The target was the RRM domain of mitochondrial escape protein 2 from Chaetomium globosum.

Target sequence: SRLKIEFVPAKNSEPPTELSQESLYSLFRRYGKISDITSQAPDSKVLPKFAYVDFVLVRDAILARNCIHGFVLQEEGSKSLTRLRLSYEQR

Starting antibody Fv, numbered sequentially along each chain: VH: QVQLVQSGAEVKKPGASVKVSCKAFGYTFTDYAFHWVRQAPGQGLEWVGWIHFEYGIKNYAQKFQGRVTMTRDTSISTAYMELSRLRSDDTAVYYCARGKPSRVEDVIWGQGTMVTVSS VL: DIQMTQSPSSVSASVGDRVTIACRASESTLGVKNWYQQRPGKAPQLLIYAASNLQSGVPSRFSGSGSGTDFTLTINSLQPEDFATYYCQQLYLWLMTFGGGTKLEIK

Modelled complex:
């Protein structure tokens, strides 16, 4: 019940903004109980940037992906847009 | 070129139901969402609800819970909105709008359907 | 529930004027903030998306700005064809929320 959330560009030349753990919790908690949120280390060079959101129930992870995958969002205070690319992942 | 064509105007009595259709012509991916937005004469835009075209997941504005049903038929690229127990204050133009979650600028609106509720 | 409060409700201005329309969200969200133009008898048309991006075909005299809860639409050199009603709108995932609208009247 682990979702990988990749932060990909919404517009071709602008770098995406990562969502904070607070924003990820706020966004995903409506779909079910969250057991953990894991972010990359701040100095990671892995691209695209990503985070994990772990749901207690698999059905909640499925609903969350179906409702959020591919959406464009904008973090408060950011001028950049971010498109979310969600996939399922084993822990 | 994609366009949305809505069903024709309706005149209904209070207590009746109305079902408005919205057919997409041209190339439409199943990852689109269809929104319904209404506008009473001289008033602003009011969101009624949304249905995901492929998955059928739907949400309605709280004001319409229990009176609205949104459906779709993917084989004919058509979304529907049915509003029951009509009242005079349901008189409005009902628009469908198709949005793509990954490209917010990729939005298409239908021409609108006038629904008049009068005794 | 998120509310979008738009001001003014109407404005009367002359050709060439600079007009600014304000929109305030009741709370900050991850939603994308958009502006729509609606001419009488026509469907709304997307004018500005994601606060500051002009939709294809929109003249450069239109601009948008803002972040958090406060957003503005500016028309820098009002033209006669700009007579319309303008709506701010938030798109938060599946949820559309509209402001009350601003009717722009050209003197």
């Amino acid at each position: 019940s682990r979702l990988k959330i990749e932060f990909v560009p919404a517009k071709n030349s602008e770098p995406p903004t990562e969502l904070s753990q607070e924003s990820l919790y706020s966004l995903f908690r409506r779909y079910g109980k969250i057991s953990d949120i894991t972010s990359q280390a701040p100095d990671s060079k892995v691209l695209p940037k990503f985070a994990y959101v772990d749901f207690v129930l698999v059905r909640d992870a499925i609903l969350a992906r179906n409702c959020i995958h591919g959406f464009v969002l904008q973090e408060e205070g950011s001028k950049s847009l971010t498109r979310l690319r969600l996939s399922y992942e084993q822990r | 070129q994609v366009q949305l064509v809505q069903s024709g105007a309706e005149v209904k009595k209070p207590g009746a139901s109305v079902k408005v259709s919205c057919k997409a012509f041209g190339y439409t991916f199943t990852d689109y969402a269809f929104h319904w937005v209404r506008q009473a004469p001289g008033q602003g835009l009011e969101w009624v609800g949304w249905i995901h075209f492929e998955y059928g997941i739907k949400n309605y504005a709280q004001k319409f819970q229990g009176r609205v049903t949104m459906t779709r038929d993917t084989s004919i690229s058509t979304a529907y909105m049915e509003l029951s127990r009509l009242r005079s204050d349901d008189t409005a133009v009902y628009y469908c709008a198709r949005g793509k979650p990954s490209r917010v600028e990729d939005v298409i609106w239908g021409q609108g359907t006038m629904v008049t509720v009068s005794s | 529930d998120i509310q979008m409060t738009q001001s003014p409700s109407s404005v009367s201005a002359s050709v060439g004027d600079r007009v600014t329309i304000a929109c305030r969200a009741s709370e900050s969200t991850l939603g994308v903030k958009n502006w729509y133009q609606q001419r009488p008898g026509k469907a709304p048309q997307l004018l500005i998306y994601a606060a500051s991006n002009l939709q294809s075909g929109v003249p450069s005299r239109f601009s948008g700005s803002g972040s958090g809860t406060d957003f503005t639409l500016t028309i820098n050199s009002l033209q006669p064809e700009d007579f319309a009603t303008y709506y701010c709108q938030q798109l938060y995932l599946w949820l559309m929320t509209f402001g009350g609208g601003t009717k722009l009247e050209i003197k």

All structures and outcomes described here were computed, and none was confirmed by experiment.

The first variant combined heavy Ile57→Leu, light Ala50→Tyr and light Tyr92→Glu. In the parent, heavy Ile57 rested against target Cys67, light Ala50 against target Leu81, and light Tyr92 against target Leu27 and Leu73. The variant came out behind in the prediction and was dropped. It had no reliable binding pose. A charge beside two leucines may have been costly, as may the extra bulk at light 50.

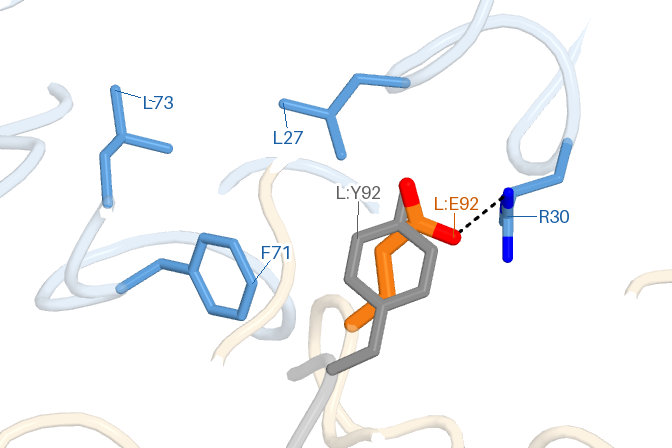
Light Tyr92→Glu near target Leu27, Arg30, Phe71 and Leu73, with the old side chain gray, the new one orange and the target blue. Throughout, dashed lines are the polar contacts of just the one model drawn; the description keeps to bonds found in a majority of the models.

Heavy Ile57→Tyr, beside target Cys67, was paired with light Ser28→His, which replaced a hydrogen bond partner of target Glu76. The pair was predicted to be neutral, so the parent stayed. The histidine preserved the hydrogen bond, and the tyrosine reached target Leu63 as well as Cys67. Both sites apparently had room for a ring, but added contact brought no clear advantage.

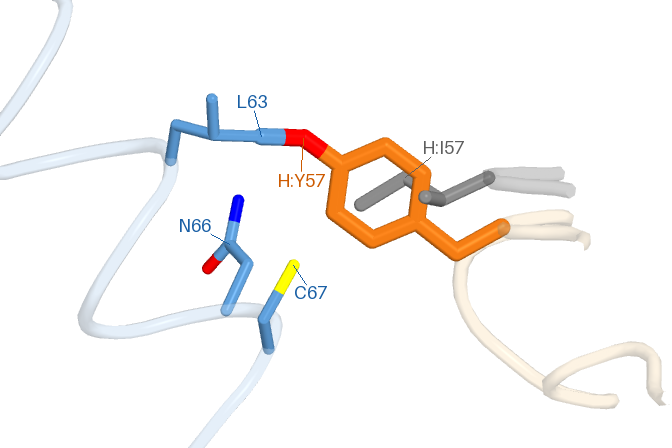
Heavy Ile57→Tyr beside target Leu63, Asn66 and Cys67.

The next variant carried Leu30→Ile, Gly31→Lys and Tyr92→Asn in the light chain. Leu30 had nestled among target Leu19, Ser23, Leu27, Leu73 and Glu75, its backbone bonded to that of target Gln74. Gly31 had grazed the same glutamine, and Tyr92 had covered target Leu27 and Leu73. The result was a predicted loss. The complex could not be placed with confidence, perhaps because two residues facing one hydrophobic patch had changed at once.

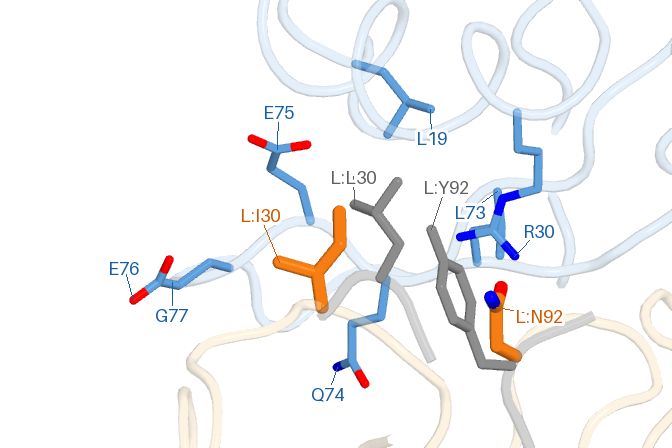
Light Leu30→Ile and Tyr92→Asn, laid onto the parent's pose, near target Leu19, Leu73, Gln74 and Glu75.

Heavy Ile57→Val shortened the side chain on target Cys67, while heavy Pro101→His replaced a CDR-H3 residue that touched target Phe71 and shared a backbone hydrogen bond with target Val72. Together they were predicted to be deleterious. No dependable pose emerged. Proline restricts the backbone, so its replacement may have unsettled the loop.

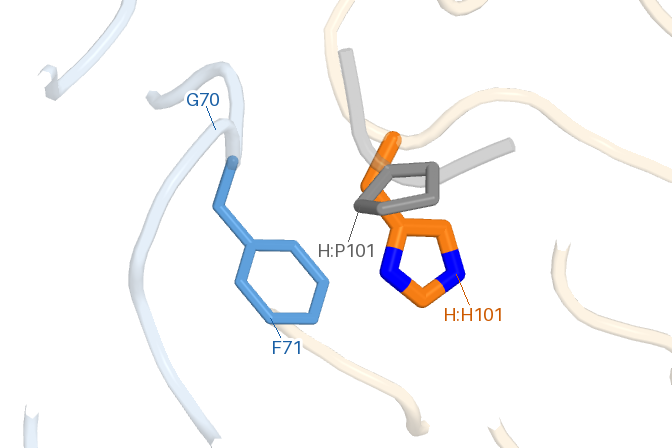
Heavy Pro101→His beside target Gly70 and Phe71.

Another variant joined heavy Pro101→Leu, at the contact with target Phe71 and Val72, to light Tyr92→Asp, at the contact with target Leu27 and Leu73. It fell behind the parent in the prediction. Its pose was uncertain, and either a looser loop or a carboxylate against nonpolar surface could have been responsible.

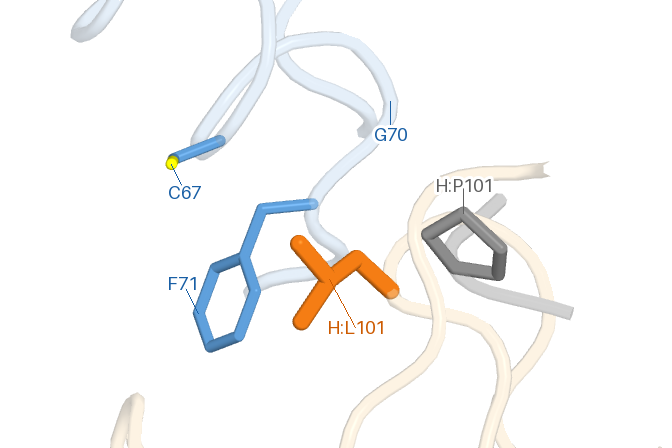
Heavy Pro101→Leu near target Cys67, Gly70 and Phe71.

In CDR-L2, light Ala51→Ile came with light Asn53→Glu. The alanine had made no consistent contact, whereas the asparagine had hydrogen bonded to target Lys11. This variant came out ahead in the prediction and became the parent. Light Ile51 now leaned on target Gln74, and light Val32 reached target Leu81. Light Glu53 only brushed target Lys11, which bonded to light Tyr49 instead. New packing and charge attraction may both have helped.

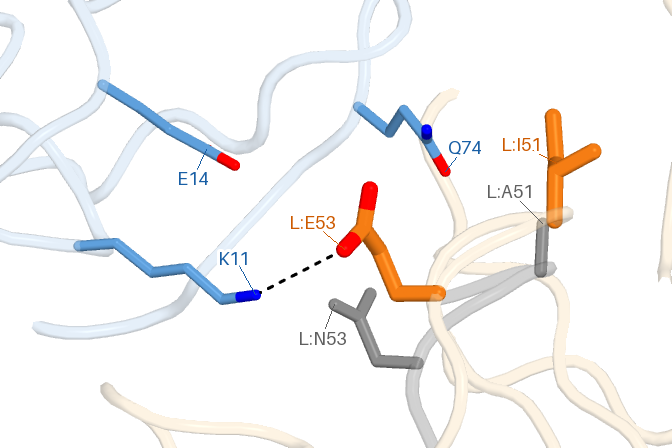
Light Ala51→Ile and Asn53→Glu with target Lys11, Glu14 and Gln74.

Light Ile51→Gln and Trp94→Val then altered residues lying against target Gln74 and Phe71, respectively. A predicted loss followed. The valine still met Phe71, but the new glutamine merely skimmed target Gln74, Ser78 and Lys79. Looser packing there, or removal of the broad tryptophan ring, plausibly accounted for the decline.

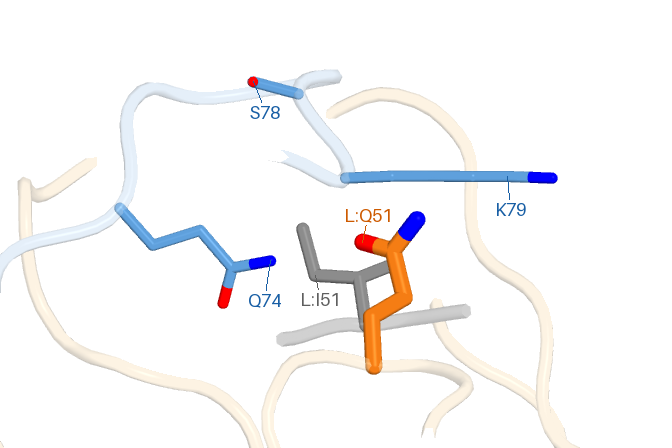
Light Ile51→Gln near target Gln74, Ser78 and Lys79.

Heavy Arg103→Ser removed a side chain that scarcely reached target Val72, and light Tyr92→Leu replaced the ring on target Leu27 and Leu73. The prediction was about level, and the parent was retained. The serine made no lasting contact, and the leucine only grazed target Leu73. Set beside the earlier polar swaps, this suggested that hydrophobic character mattered more at light 92 than the ring itself.

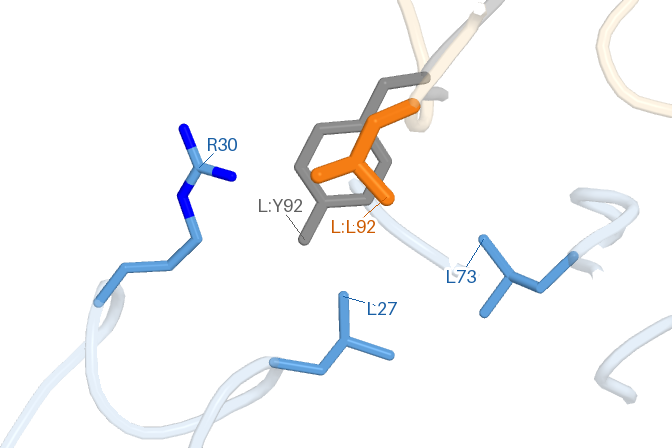
Light Tyr92→Leu with target Leu27, Arg30 and Leu73.

Two valines became aromatic in heavy Val104→Phe and light Val32→Trp. Both had touched target Val72, and the light valine also met target Leu73 and Leu81. The variant came out far behind in the prediction. No convincing pose was found, probably because large rings could not fit where the loops lay close to this target strand.

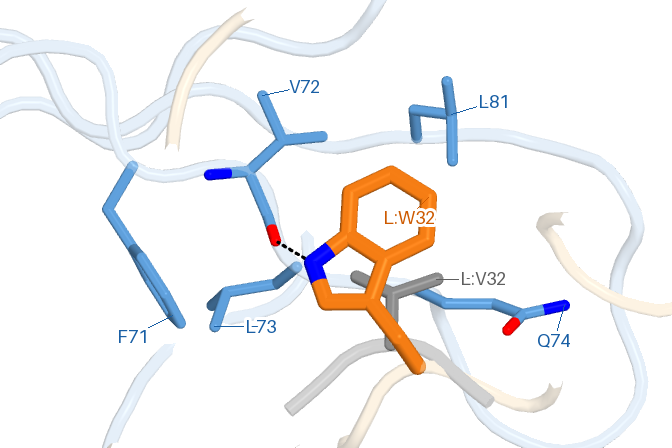
Light Val32→Trp near target Val72, Leu73 and Leu81.

Heavy Val104→Pro was tried with light Glu53→Asn and Trp94→Asn. The old residues had contacted target Val72, Lys11 (faintly) and Phe71, in that order. The combination was predicted to be deleterious. Contacts with Val72 and Phe71 survived, but the hydrogen bond from light Tyr49 to target Lys11 disappeared. The glutamate may have helped hold that lysine nearby, although its effect was not isolated.

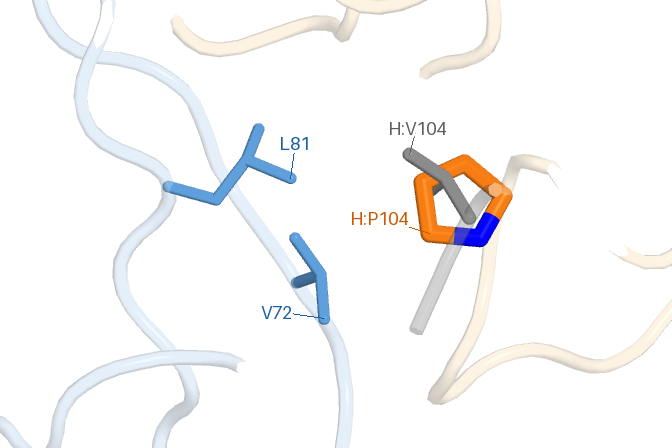
Heavy Val104→Pro beside target Val72 and Leu81.

Next came heavy Ile57→Thr, heavy Pro101→Ala and light Leu30→Lys. In this parent the isoleucine touched target Asn66, the proline engaged target Phe71 and Val72, and the leucine lay against target Leu19, Leu73 and Glu75. The prediction put the variant behind. Light Lys30 formed a salt bridge with target Glu75, but heavy Ala101 lacked the backbone bond to target Val72, and light Tyr49 let go of target Lys11. The new charge pair apparently did not offset the other changes.

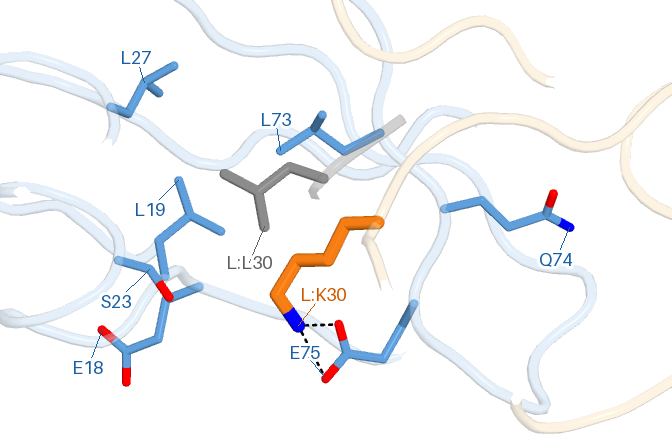
Light Leu30→Lys among target Leu19, Leu73, Gln74 and Glu75.

Heavy Ile57→Val, next to target Asn66, returned alongside light Gly31→Tyr, where the glycine had just reached target Gln74. The predicted loss was large, and the pose was unresolved. The tyrosine seemed the likelier cause, since glycine permits tight turns and close approaches that a bulky residue cannot.

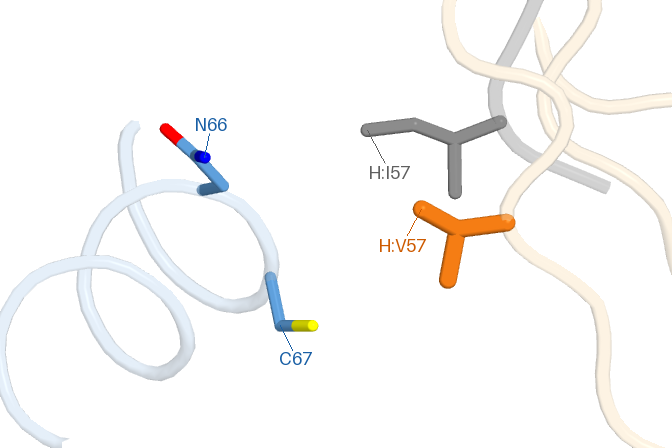
Heavy Ile57→Val beside target Asn66 and Cys67.

Heavy Ile57→Asn changed the same contact with target Asn66, while light Leu93→Tyr replaced a side chain seated on target Phe71 and Leu73. These swaps were predicted to be strongly deleterious. There was no trustworthy pose to inspect, but the longer, hydroxyl-tipped tyrosine may have crowded a hydrophobic site suited to leucine.

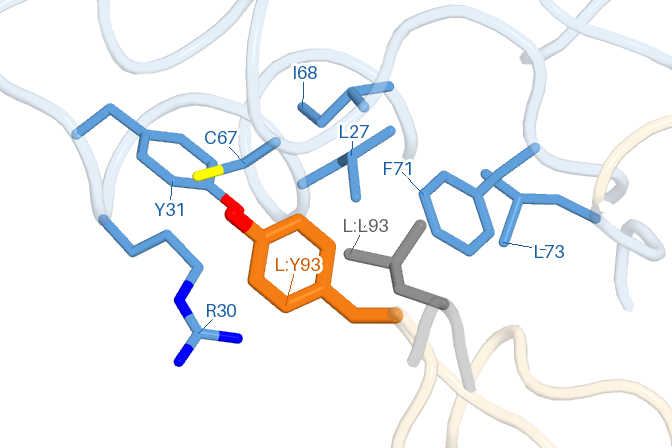
Light Leu93→Tyr, laid onto the parent's pose, near target Leu27, Tyr31, Ile68, Phe71 and Leu73.

Heavy Arg103→Phe accompanied light Ala50→Ser. The arginine had brushed target Val72, and the alanine had touched target Leu81 while bonding through its backbone to target Gln74. The variant trailed in the prediction. The serine kept both partners and the phenylalanine found no steady one. Light Gln55 replaced light Tyr49 at target Lys11, and heavy Ser102 lost its backbone bond to target Gly70, so the cost may have come from shifts nearby.

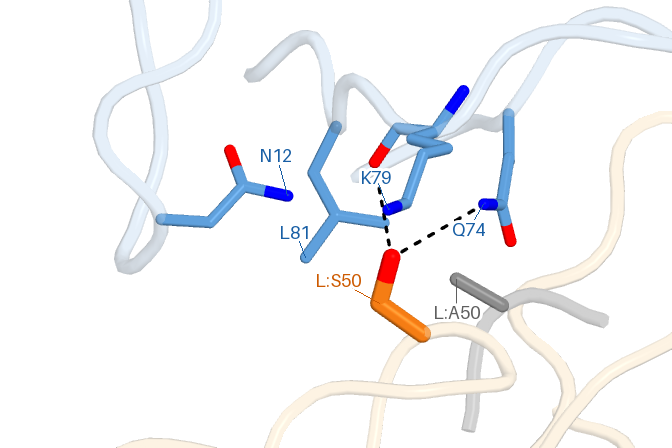
Light Ala50→Ser with target Asn12, Gln74, Lys79 and Leu81.

Heavy His52→Arg and Ile57→Val were combined with light Trp94→Asn. The histidine had no regular partner, the isoleucine touched target Asn66, and the tryptophan lay on target Phe71. A large predicted gain made this the new parent. Heavy Arg52 hydrogen bonded to the backbone of target Asn66 and His69, heavy Val57 met target Asn66 and Cys67, and light Asn94 made only glancing contact. The arginine, long and rich in donors for carbonyl oxygens, was the likeliest contributor, though it was never tested alone.

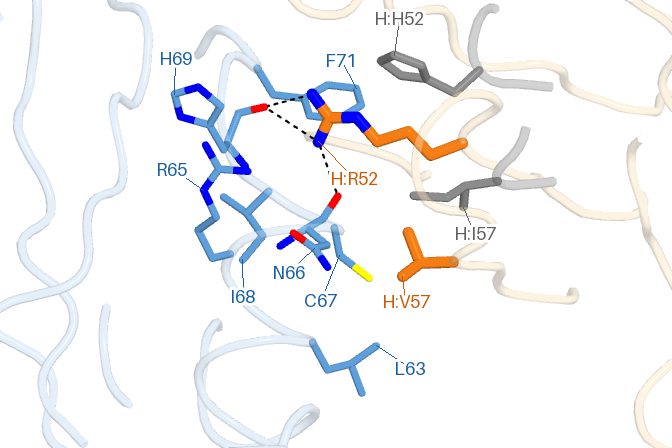
Heavy His52→Arg and Ile57→Val near target Asn66, Cys67 and His69.

Heavy Gly99→Leu, at a position without steady target contact, was paired with light Asn94→Trp, replacing the residue that skimmed target Cys67 and Phe71. The pair was predicted to be beneficial and was carried forward. The restored tryptophan lay against target Arg30 and Phe71 and hydrogen bonded to target Tyr31, while the leucine still had no stable partner. The previous gain may therefore have come despite the asparagine, although an indirect effect of the leucine remained possible.

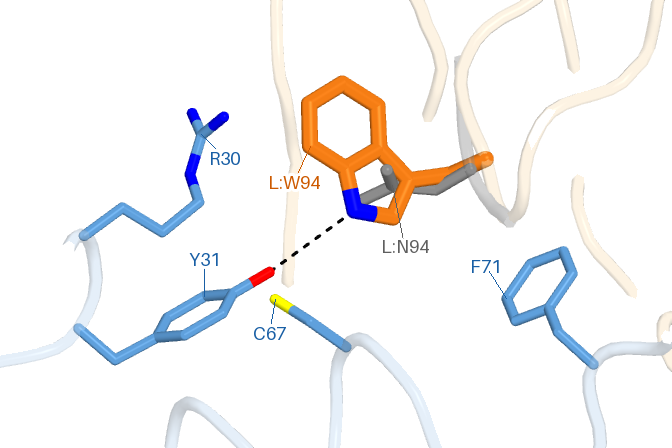
Light Asn94→Trp among target Arg30, Tyr31, Cys67 and Phe71.

Heavy Arg52→Asn and Tyr55→Pro both fell in CDR-H2. The arginine had bonded to the backbone of target Asn66, Cys67 and His69, and the tyrosine had bonded to target Arg65 while resting on Asn66. The variant landed far behind in the prediction. Neither new residue held a contact, and neighboring heavy Trp50 and Val57 lost packing. Asparagine was probably too short to reach, and proline may have distorted the loop.

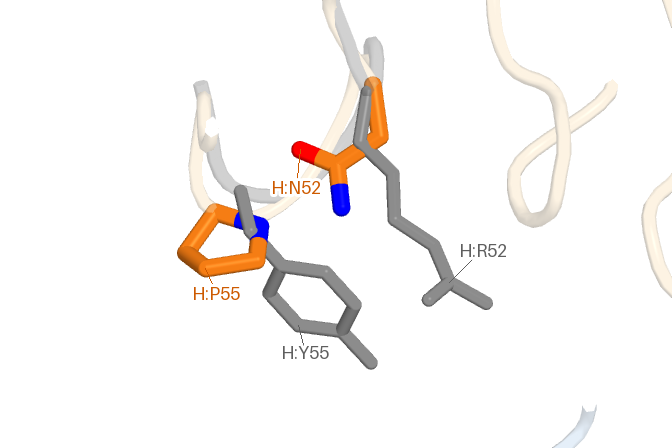
Heavy Arg52→Asn and Tyr55→Pro, with the parent laid onto the variant's pose and no target residue near enough to draw.

Heavy Val57→Ile and light Glu53→Asn restored two starting residues. The valine had touched target Leu63, Asn66 and Cys67, and the glutamate had grazed target Lys11 and Asn12. The outcome was a predicted loss, leaving the parent in place. The isoleucine missed Leu63 and the asparagine had no steady partner, while heavy Trp50 lost target Cys67 and light Trp94 lost target Arg30. A poorer fit at heavy 57 or the missing negative charge could explain it.

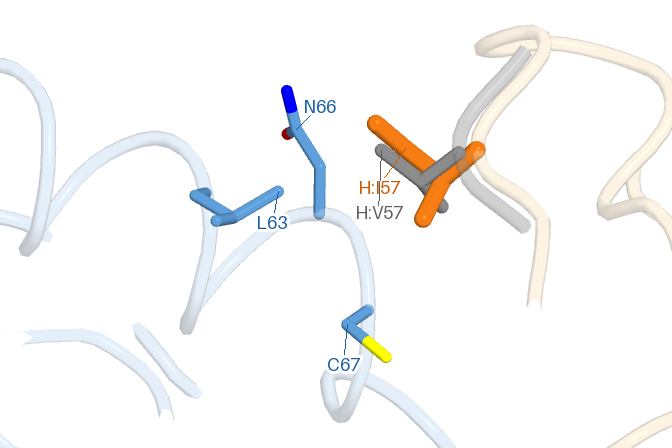
Heavy Val57→Ile beside target Leu63, Asn66 and Cys67.

The best design overall carried heavy His52→Arg, Ile57→Val and Gly99→Leu with light Ala51→Ile and Asn53→Glu. It came out far ahead of the start in the prediction, with a confidently modelled interface.

Final sequence: VH: QVQLVQSGAEVKKPGASVKVSCKAFGYTFTDYAFHWVRQAPGQGLEWVGWIRFEYGVKNYAQKFQGRVTMTRDTSISTAYMELSRLRSDDTAVYYCARLKPSRVEDVIWGQGTMVTVSS VL: DIQMTQSPSSVSASVGDRVTIACRASESTLGVKNWYQQRPGKAPQLLIYAISELQSGVPSRFSGSGSGTDFTLTINSLQPEDFATYYCQQLYLWLMTFGGGTKLEIK

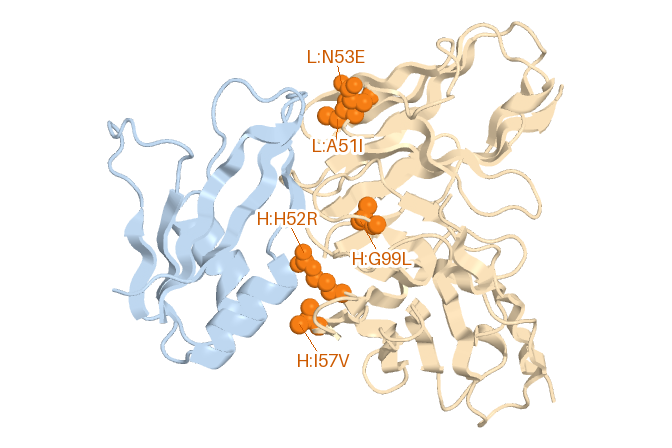
The whole final complex, with the target pale blue, the binder pale orange and side chains that differ from the start as orange spheres.

The predictions favored a binder that covered the target's hydrophobic Leu27, Phe71, Val72, Leu73 and Leu81 while hydrogen bonding to the adjacent backbone. That meant compact nonpolar residues at light Leu30, Val32, Ala50 and Leu93, tyrosine or leucine at light 92, tryptophan at light 94 and proline at heavy 101. Heavy Ser102 and light Leu30 supplied backbone bonds to target Gly70 and Gln74.

On one flank, they favored a long donor, heavy Arg52, for the backbone of target Asn66, Cys67 and His69, supported by heavy Tyr55 and a small Val57. On the other, they favored light Ile51 against target Gln74 and an acidic light Glu53 near target Lys11.

They disfavored variants with small polar or acidic residues at light 92, bulky ones at light 31, 32 or 93 or heavy 104, or replacements for heavy Pro101 or Arg52. Because every variant combined swaps, each of these single-position preferences remained an inference.